# A nanobody meets an IrrE N-terminal-like domain

Our target is an IrrE N-terminal-like domain-containing protein from Bacillaceae.

Here is the target sequence: MYFWEKIKVWRKEVGDFMNLHDFVHGVDPTIKLVIEDEFPGTRCVGGKYVPSTHSIFLYEKDIKIQCRHLFGSNECLESYQWIILAHELGHALDEDLLSLSAKFDQTEDIGLLYQIECNAWEIGKKLIPFINSELFSSIKDQSLAHYHKEMEKIS

And here is the starting nanobody, numbered sequentially along its chain: QVQLVESGGGLVQPGGSLRLSCAASGFTFSDYIMAWFRQAPGKEREGVSWLRVSSGTTTYVDSVKDRFTISRHNANNTVYLQMNMLKPEDTAIYYCAAIESHYISKRAEDYEYWGQGTQVTVSS

The predicted pose of the binder on its target:
Amino acid sequence: MYFWEKIKVWRKEVGDFMNLHDFVHGVDPTIKLVIEDEFPGTRCVGGKYVPSTHSIFLYEKDIKIQCRHLFGSNECLESYQWIILAHELGHALDEDLLSLSAKFDQTEDIGLLYQIECNAWEIGKKLIPFINSELFSSIKDQSLAHYHKEMEKIS
Amino acid sequence: QVQLVESGGGLVQPGGSLRLSCAASGFTFSDYIMAWFRQAPGKEREGVSWLRVSSGTTTYVDSVKDRFTISRHNANNTVYLQMNMLKPEDTAIYYCAAIESHYISKRAEDYEYWGQGTQVTVSS
């Protein structure tokens, strides 16, 4: 009950923002935003940052699936979409991304992937201060839970 | 339009060698991670080898280390898998796969593009 009330309030506050393309352009006009229907792989993927083209992909059907899975409805969809975009922008603006990725490629240390994701969430949080911080943190924590499981498996 | 086309599969005796090729088109080759996966009858698809085209960084599953070599020829947008000292357990359909990612993923479900596969059969 309390969780759903927080989401409803947060969604109301977010619904007055400009479109996603205008926001990305305002943050950094060199970033390309590409909105597609679904991720071509077999996993459900809401968003992806591609360093080589400096592009962010959002996958609308995948985002809807993730939102419904997490919240039981799509009432928070716009807010969830903003959070996914902010995360991918976090990757796009992370000056350490390429060096950490190269180090991971050489060592296979999953702690480096965890750090990359933490960096993206920290940068992304600063980009969308109008988003309810409890909602943002909840989604971040669920996203990072995968890495906690993987690091336990290795240790 | 992205395409990955494998070739070079066939029948070979134990201890023999094969070289698989994967011709890539429809994307900027240097931006991708190229991978080989394989699937034996009745088994799950498993990773074999991975290459980040830009850096040349390679990795292998332990069972093929020292026997298989992944390589690239950038002028032809082609990735190779040199397979030496082949064993009956290497019998599988071999798939080329590609992903644009900031890290080398070993999980098949992360790969965006796939070839149709080429059969490798190792039997006496």

All the structures and binding effects we discuss are model predictions, so experiments might tell a different story.

## CDR1, CDR2 and the middle of CDR3

We begin with Asp31Ser in CDR1 and Ile104Met in CDR3. According to the prediction, they make the binder about as good at holding the target as before. Ser31 only grazes the target's Ser52, where aspartate rests against it, while Met104 keeps isoleucine's packing and backbone hydrogen bond to target Asp105. Elsewhere, binder His102 gains contact with target His91, and binder Thr59 loses its hydrogen bond to target Glu108, perhaps an even trade. The starting design remains the parent, the one we build on.

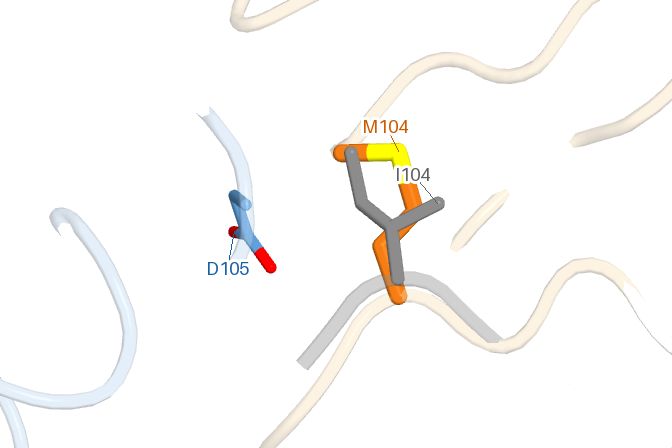
Ile104Met beside target Asp105, with the old side chain in gray, the new one in orange and the target's residues in blue. Here and below, any dashes link polar atoms that lie close in one sampled model; the description keeps to bonds found in a majority of the models.

Now take Arg52Tyr in CDR2 with Glu100Arg in CDR3. Predicted binding after these mutations is far weaker. In the parent, Arg52 forms a salt bridge with target Asp105, and Glu100 lies against target Val50 and hydrogen-bonds to target Ser52. The mutant has no reliable placement on the target. Removing one charge or reversing the other could each be responsible.

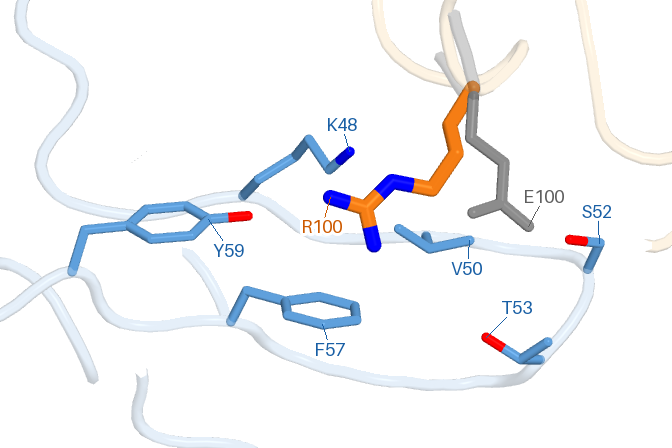
Glu100Arg, overlaid on the parent's pose, near target Lys48, Val50 and Ser52.

With Ile104Tyr and Tyr111Asn, both in CDR3, the binder may well bind much less avidly, the model suggests. The parent's Ile104 sits against target Asp105, whereas its Tyr111 only brushes target Gly41. No convincing complex emerges. A ring may fit poorly at 104, or Tyr111 may help support the loop itself.

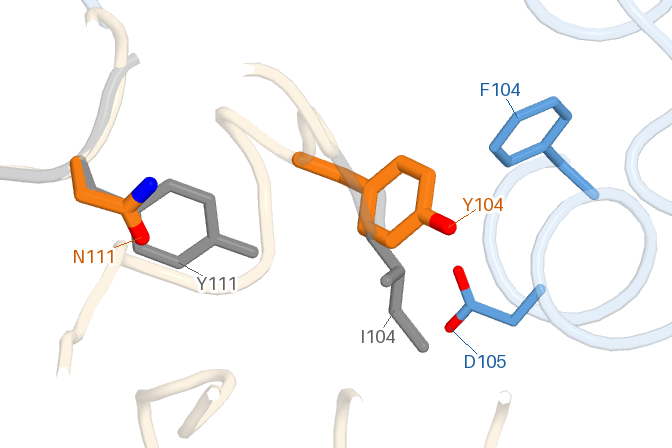
Ile104Tyr and Tyr111Asn on the parent's pose, with target Phe104 and Asp105.

Following Thr59Tyr, alone in CDR2, the modelled complex is far less stable. Threonine's hydroxyl can reach target Glu108 in the parent, but with tyrosine the binding geometry becomes uncertain. Remember that our first mutant loses this hydrogen bond at little apparent cost, so the bulk of the ring is the likelier problem.

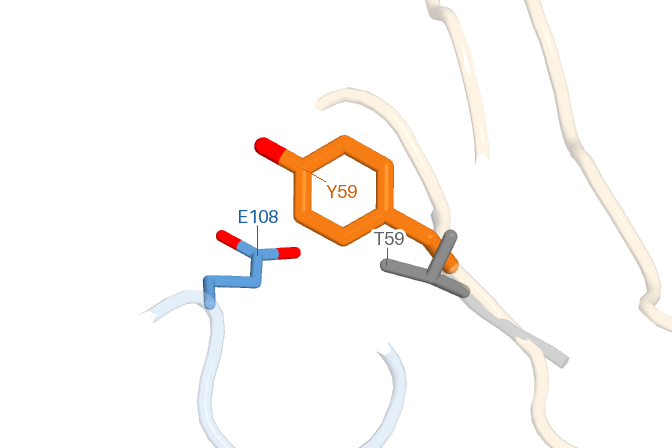
Thr59Tyr next to target Glu108.

Next come Arg52Val and Ile104Asn, which, according to the prediction, make the binder much worse at holding the target. Both original residues engage the target's helical Asp105, one through charge, the other through packing and its backbone. The model cannot settle on a position for this mutant. Valine cannot form a salt bridge and asparagine offers less nonpolar surface, so either may contribute.

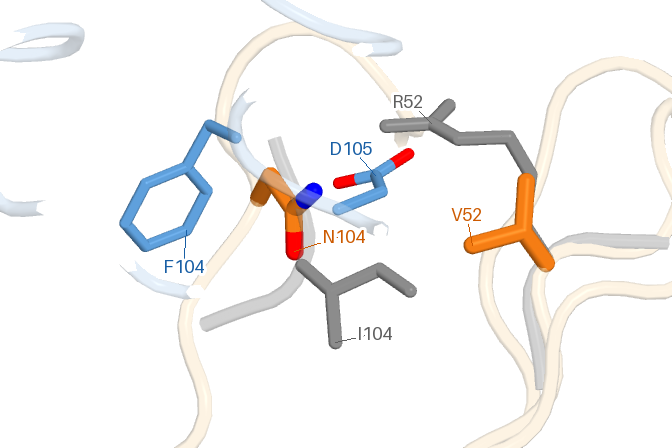
Arg52Val and Ile104Asn, superposed on the parent, beside target Phe104 and Asp105.

## Along the CDR3 loop

What if two acidic side chains each shorten by one carbon? Computed binding after Glu100Asp and Glu109Asp is far weaker. The parent's Glu100 reaches target Val50 and Ser52, and its Glu109 leans on target Arg43. We have no trustworthy arrangement for the mutant, but its charge is unchanged, which points to side-chain geometry or loop shape.

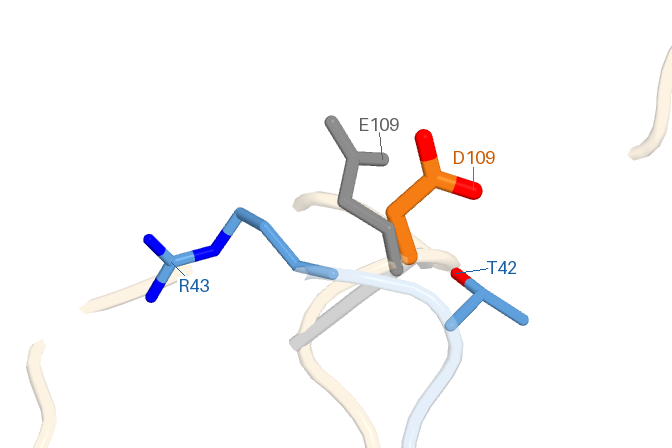
Glu109Asp on the parent's pose, near target Thr42 and Arg43.

With Glu100Ser and Tyr103Met, the binder is expected to bind much less avidly. Tyr103 normally rests on a hydrophobic patch, the target's Phe104 and Leu113, and here the docking becomes unclear. Methionine may cover that patch less well than a ring, or serine may fall short of target Val50 and Ser52.

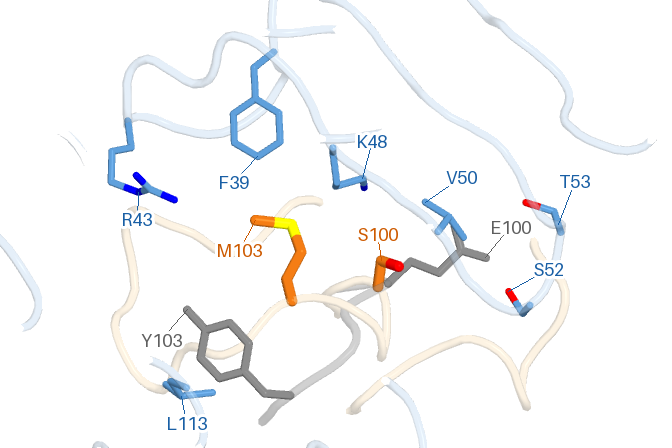
Glu100Ser and Tyr103Met, overlaid on the parent, with target residues including Lys48, Val50, Ser52 and Leu113.

Following Asp31Gly and Tyr103Pro, the predicted complex is less stable. Gly31 scarcely reaches target Ser52, while Pro103 still covers target Phe104 and Leu113. But consider its neighbour: binder His102 loses both its contact with target Leu97 and its backbone hydrogen bond to target Ser101. Proline restricts the backbone, so it plausibly pulls that neighbour out of place.

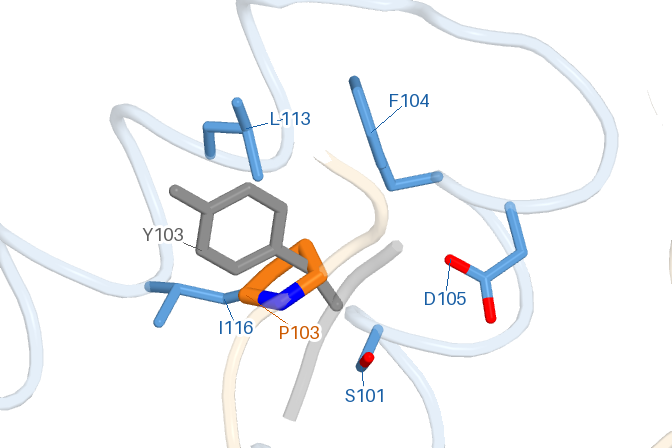
Tyr103Pro among target Ser101, Phe104, Asp105, Leu113 and Ile116.

According to the prediction, Lys106Asn with Arg107Phe leaves the binder far worse at holding the target. In the parent, Lys106 pairs with target Glu108, while Arg107 sits near another positive charge, target Arg43. The mutant finds no dependable binding mode. Any relief from repulsion seems outweighed by the missing salt bridge, the new ring, or both.

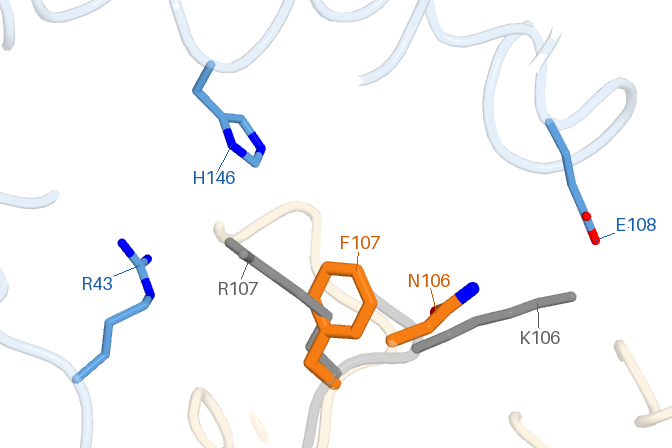
Lys106Asn and Arg107Phe on the parent's pose, with target Arg43, Glu108 and His146.

## Facing the target's helices and strand

Still working from the starting design, we come to Asp31Asn and His102Phe. Predicted binding after this pair is stronger, and the mutant becomes the parent. Asn31 touches target Ser52 just as aspartate does. Phe102 keeps histidine's contacts with target Pro51 and Leu97 and the backbone hydrogen bond to Ser101, and adds packing against the target's His91, Ser101 and Ile116.

A larger, less polar ring probably fills this largely hydrophobic site better, although we never see that mutation alone. New backbone hydrogen bonds also link binder Glu100 to target Lys48 and binder Glu109 to target Arg43, as though the whole loop sits more snugly.

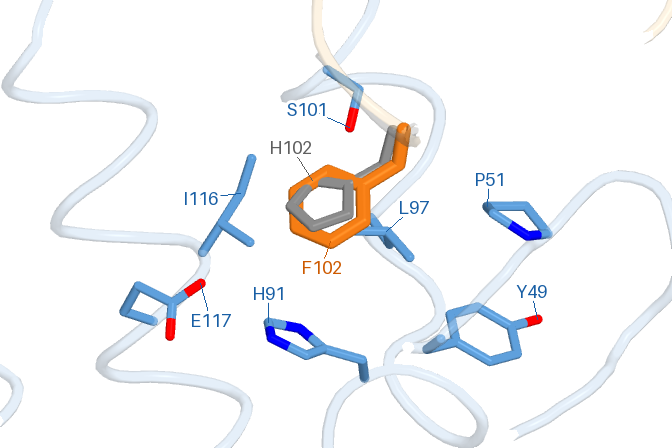
His102Phe with target residues including Pro51, His91, Leu97, Ser101 and Ile116.

With Arg52Leu, the model says, the binder may well bind far less avidly. Leucine cannot replace the salt bridge to target Asp105, and no clear bound position survives. Because this mutation stands alone, it suggests that losing arginine could also account for the earlier tyrosine and valine results.

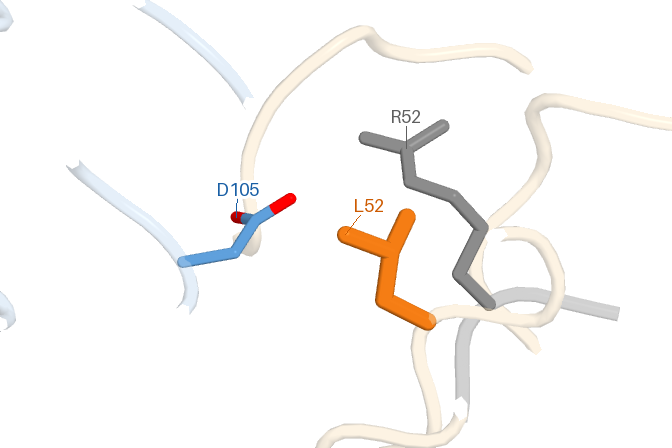
Arg52Leu opposite target Asp105.

Following Thr57Val in CDR2 and Glu100Asn in CDR3, the computed complex is more stable, and both carry forward into the parent. Val57 lies against target Asp105, as threonine does. Asn100 keeps all of glutamate's partners on the target: the backbone hydrogen bond to Lys48, packing on Val50 and the hydrogen bond to Ser52. The contacts therefore do not explain the gain or tell us which mutation supplies it.

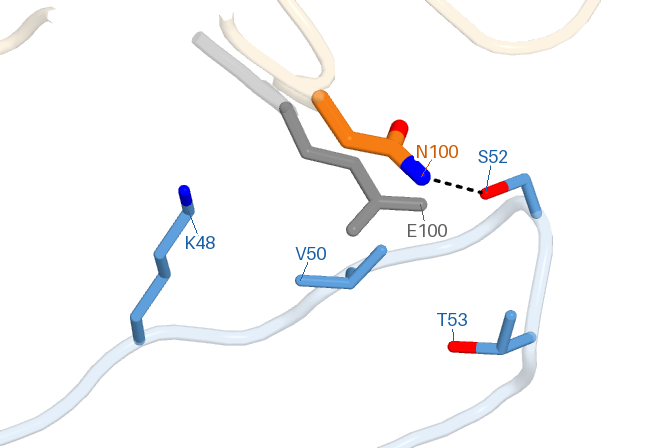
Glu100Asn alongside target Lys48, Val50, Ser52 and Thr53.

Now we have Tyr103Arg and Ile104Val, which are predicted to make the binder much worse at holding the target. The mutant cannot be placed with any certainty. Arginine would bring a charge to where tyrosine meets target Phe104 and Leu113, and valine would offer less surface to target Asp105. Either could unsettle the loop.

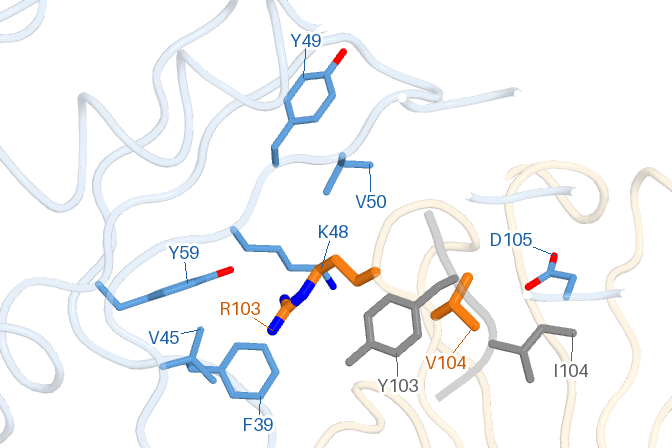
Tyr103Arg and Ile104Val, superposed on the parent, with target residues including Phe39, Lys48, Val50 and Asp105.

Modelled binding after Val57Thr and Ile104Leu is far weaker. Both positions contact target Asp105 in the parent, and the mutant's contacts are too uncertain to read. Earlier parents accommodate Thr57, so suspicion falls on leucine. Yet methionine is tolerated at 104 in our first mutant, so precise shape may matter more than hydrophobicity alone.

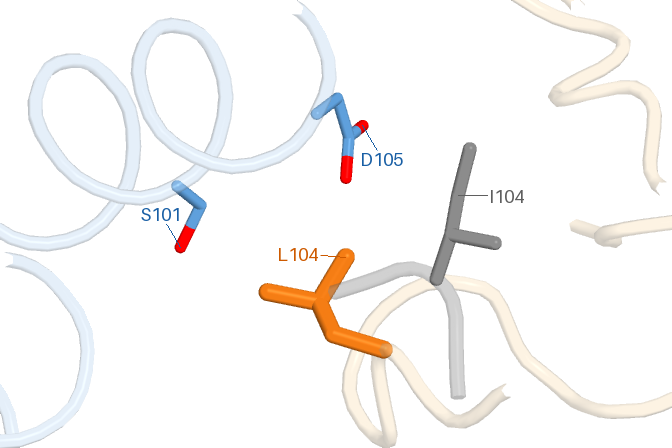
Ile104Leu on the parent's pose, beside target Ser101 and Asp105.

## The target's Arg43 loop and the helical face

With Glu109Gly in CDR3, the binder may well bind more avidly, by this prediction, and we have a new parent. Glycine gives up side-chain packing against target Thr42 and Arg43 but keeps the backbone-to-backbone hydrogen bonds with both. The glutamate makes no salt bridge there, so it may be offering little. Glycine's freedom perhaps lets the two backbones meet with less strain.

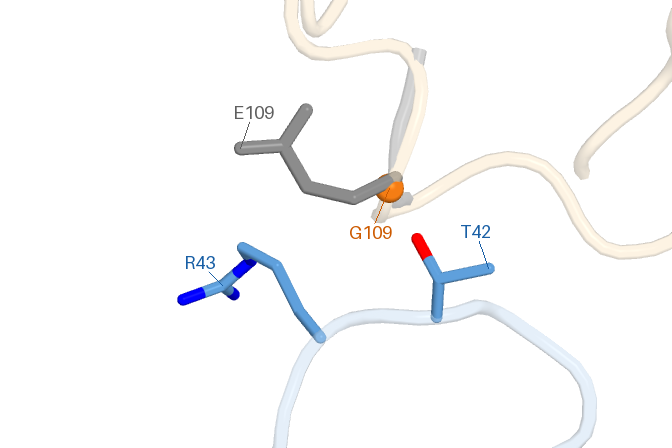
Glu109Gly next to target Thr42 and Arg43.

Following Asn100Glu and Phe102Thr, the predicted complex is far less stable. Glu100 makes the same contacts as asparagine. Thr102 retains target Pro51, Leu97 and the backbone hydrogen bond to Ser101, but no longer packs against the target's His91, Ser101 or Ile116. An underfilled site is the natural inference, though the return to glutamate may add to the loss.

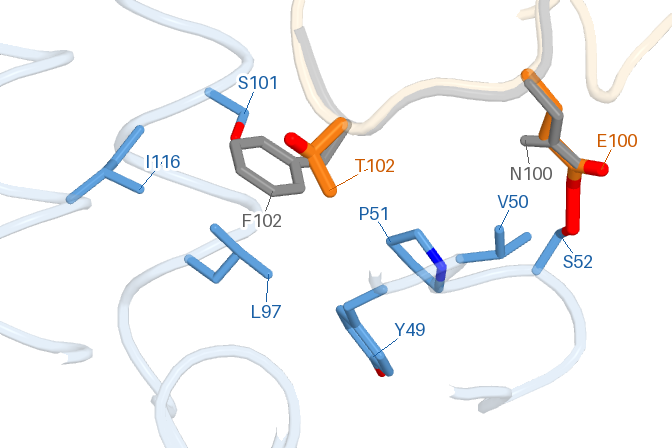
Asn100Glu and Phe102Thr with target residues including Val50, Pro51, Ser52, Leu97 and Ile116.

According to the prediction, Arg52His and Arg107Ile make the binder worse at holding the target. His52 hydrogen-bonds to target Asp105 in place of the salt bridge. Ile107 removes the like-charge pairing with target Arg43 but hardly contacts it, and binder Phe102 loses its backbone hydrogen bond to target Ser101. Keeping a polar link to Asp105 may explain why this loss is milder than with the other replacements of Arg52.

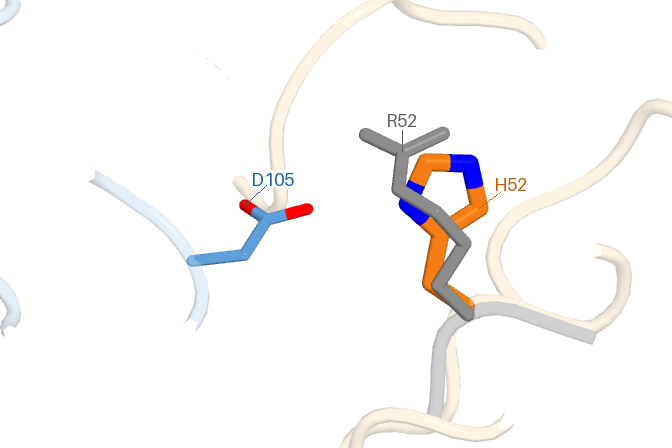
Arg52His facing target Asp105.

## The whole interface

Our best design carries Asp31Asn, Thr57Val, Glu100Asn, His102Phe and Glu109Gly. It is predicted to bind far better than the start, with a confidently modelled interface.

Here is its sequence: QVQLVESGGGLVQPGGSLRLSCAASGFTFSNYIMAWFRQAPGKEREGVSWLRVSSGVTTYVDSVKDRFTISRHNANNTVYLQMNMLKPEDTAIYYCAAINSFYISKRAGDYEYWGQGTQVTVSS

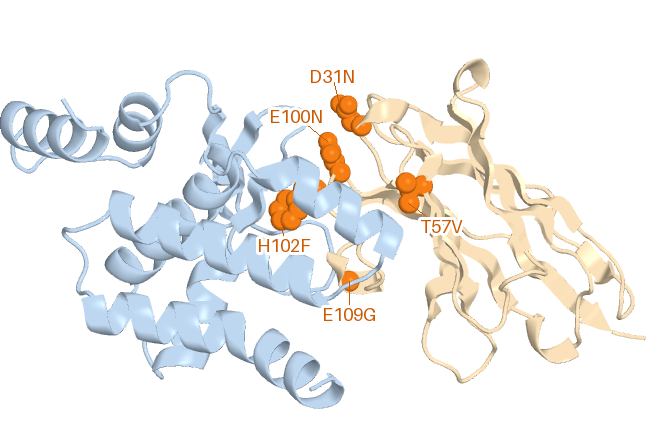
The final complex, with the target in pale blue, the binder in pale orange and the side chains that differ from the start as orange spheres.

So what does this target want? In the middle of CDR3, the predictions favor hydrophobic side chains: Phe102 among target Pro51, His91, Leu97 and Ile116, Tyr103 over target Phe104 and Leu113, and Ile104 against target Asp105.

Around them, the predictions favor complementary charges. The clearest case is binder Arg52 with target Asp105. Binder Lys106 pairs with target Glu108, while binder Asp110 and Glu112, which we never vary, pair with target Arg43 and Lys48. The preferred binder also has a compact threonine at 59 and glycine at 109, where the backbone makes the contact. Its Val57 and Asn100 are supported only as a pair, and position 31 looks comparatively tolerant.

The predictions argue against removing the binder's charge at 52 or putting a large ring at 59. Less directly, since the evidence comes from double mutants, they discourage a small residue at 102, proline or a charge at 103, and the assumption that a similar side chain, such as leucine at 104, will do the same job.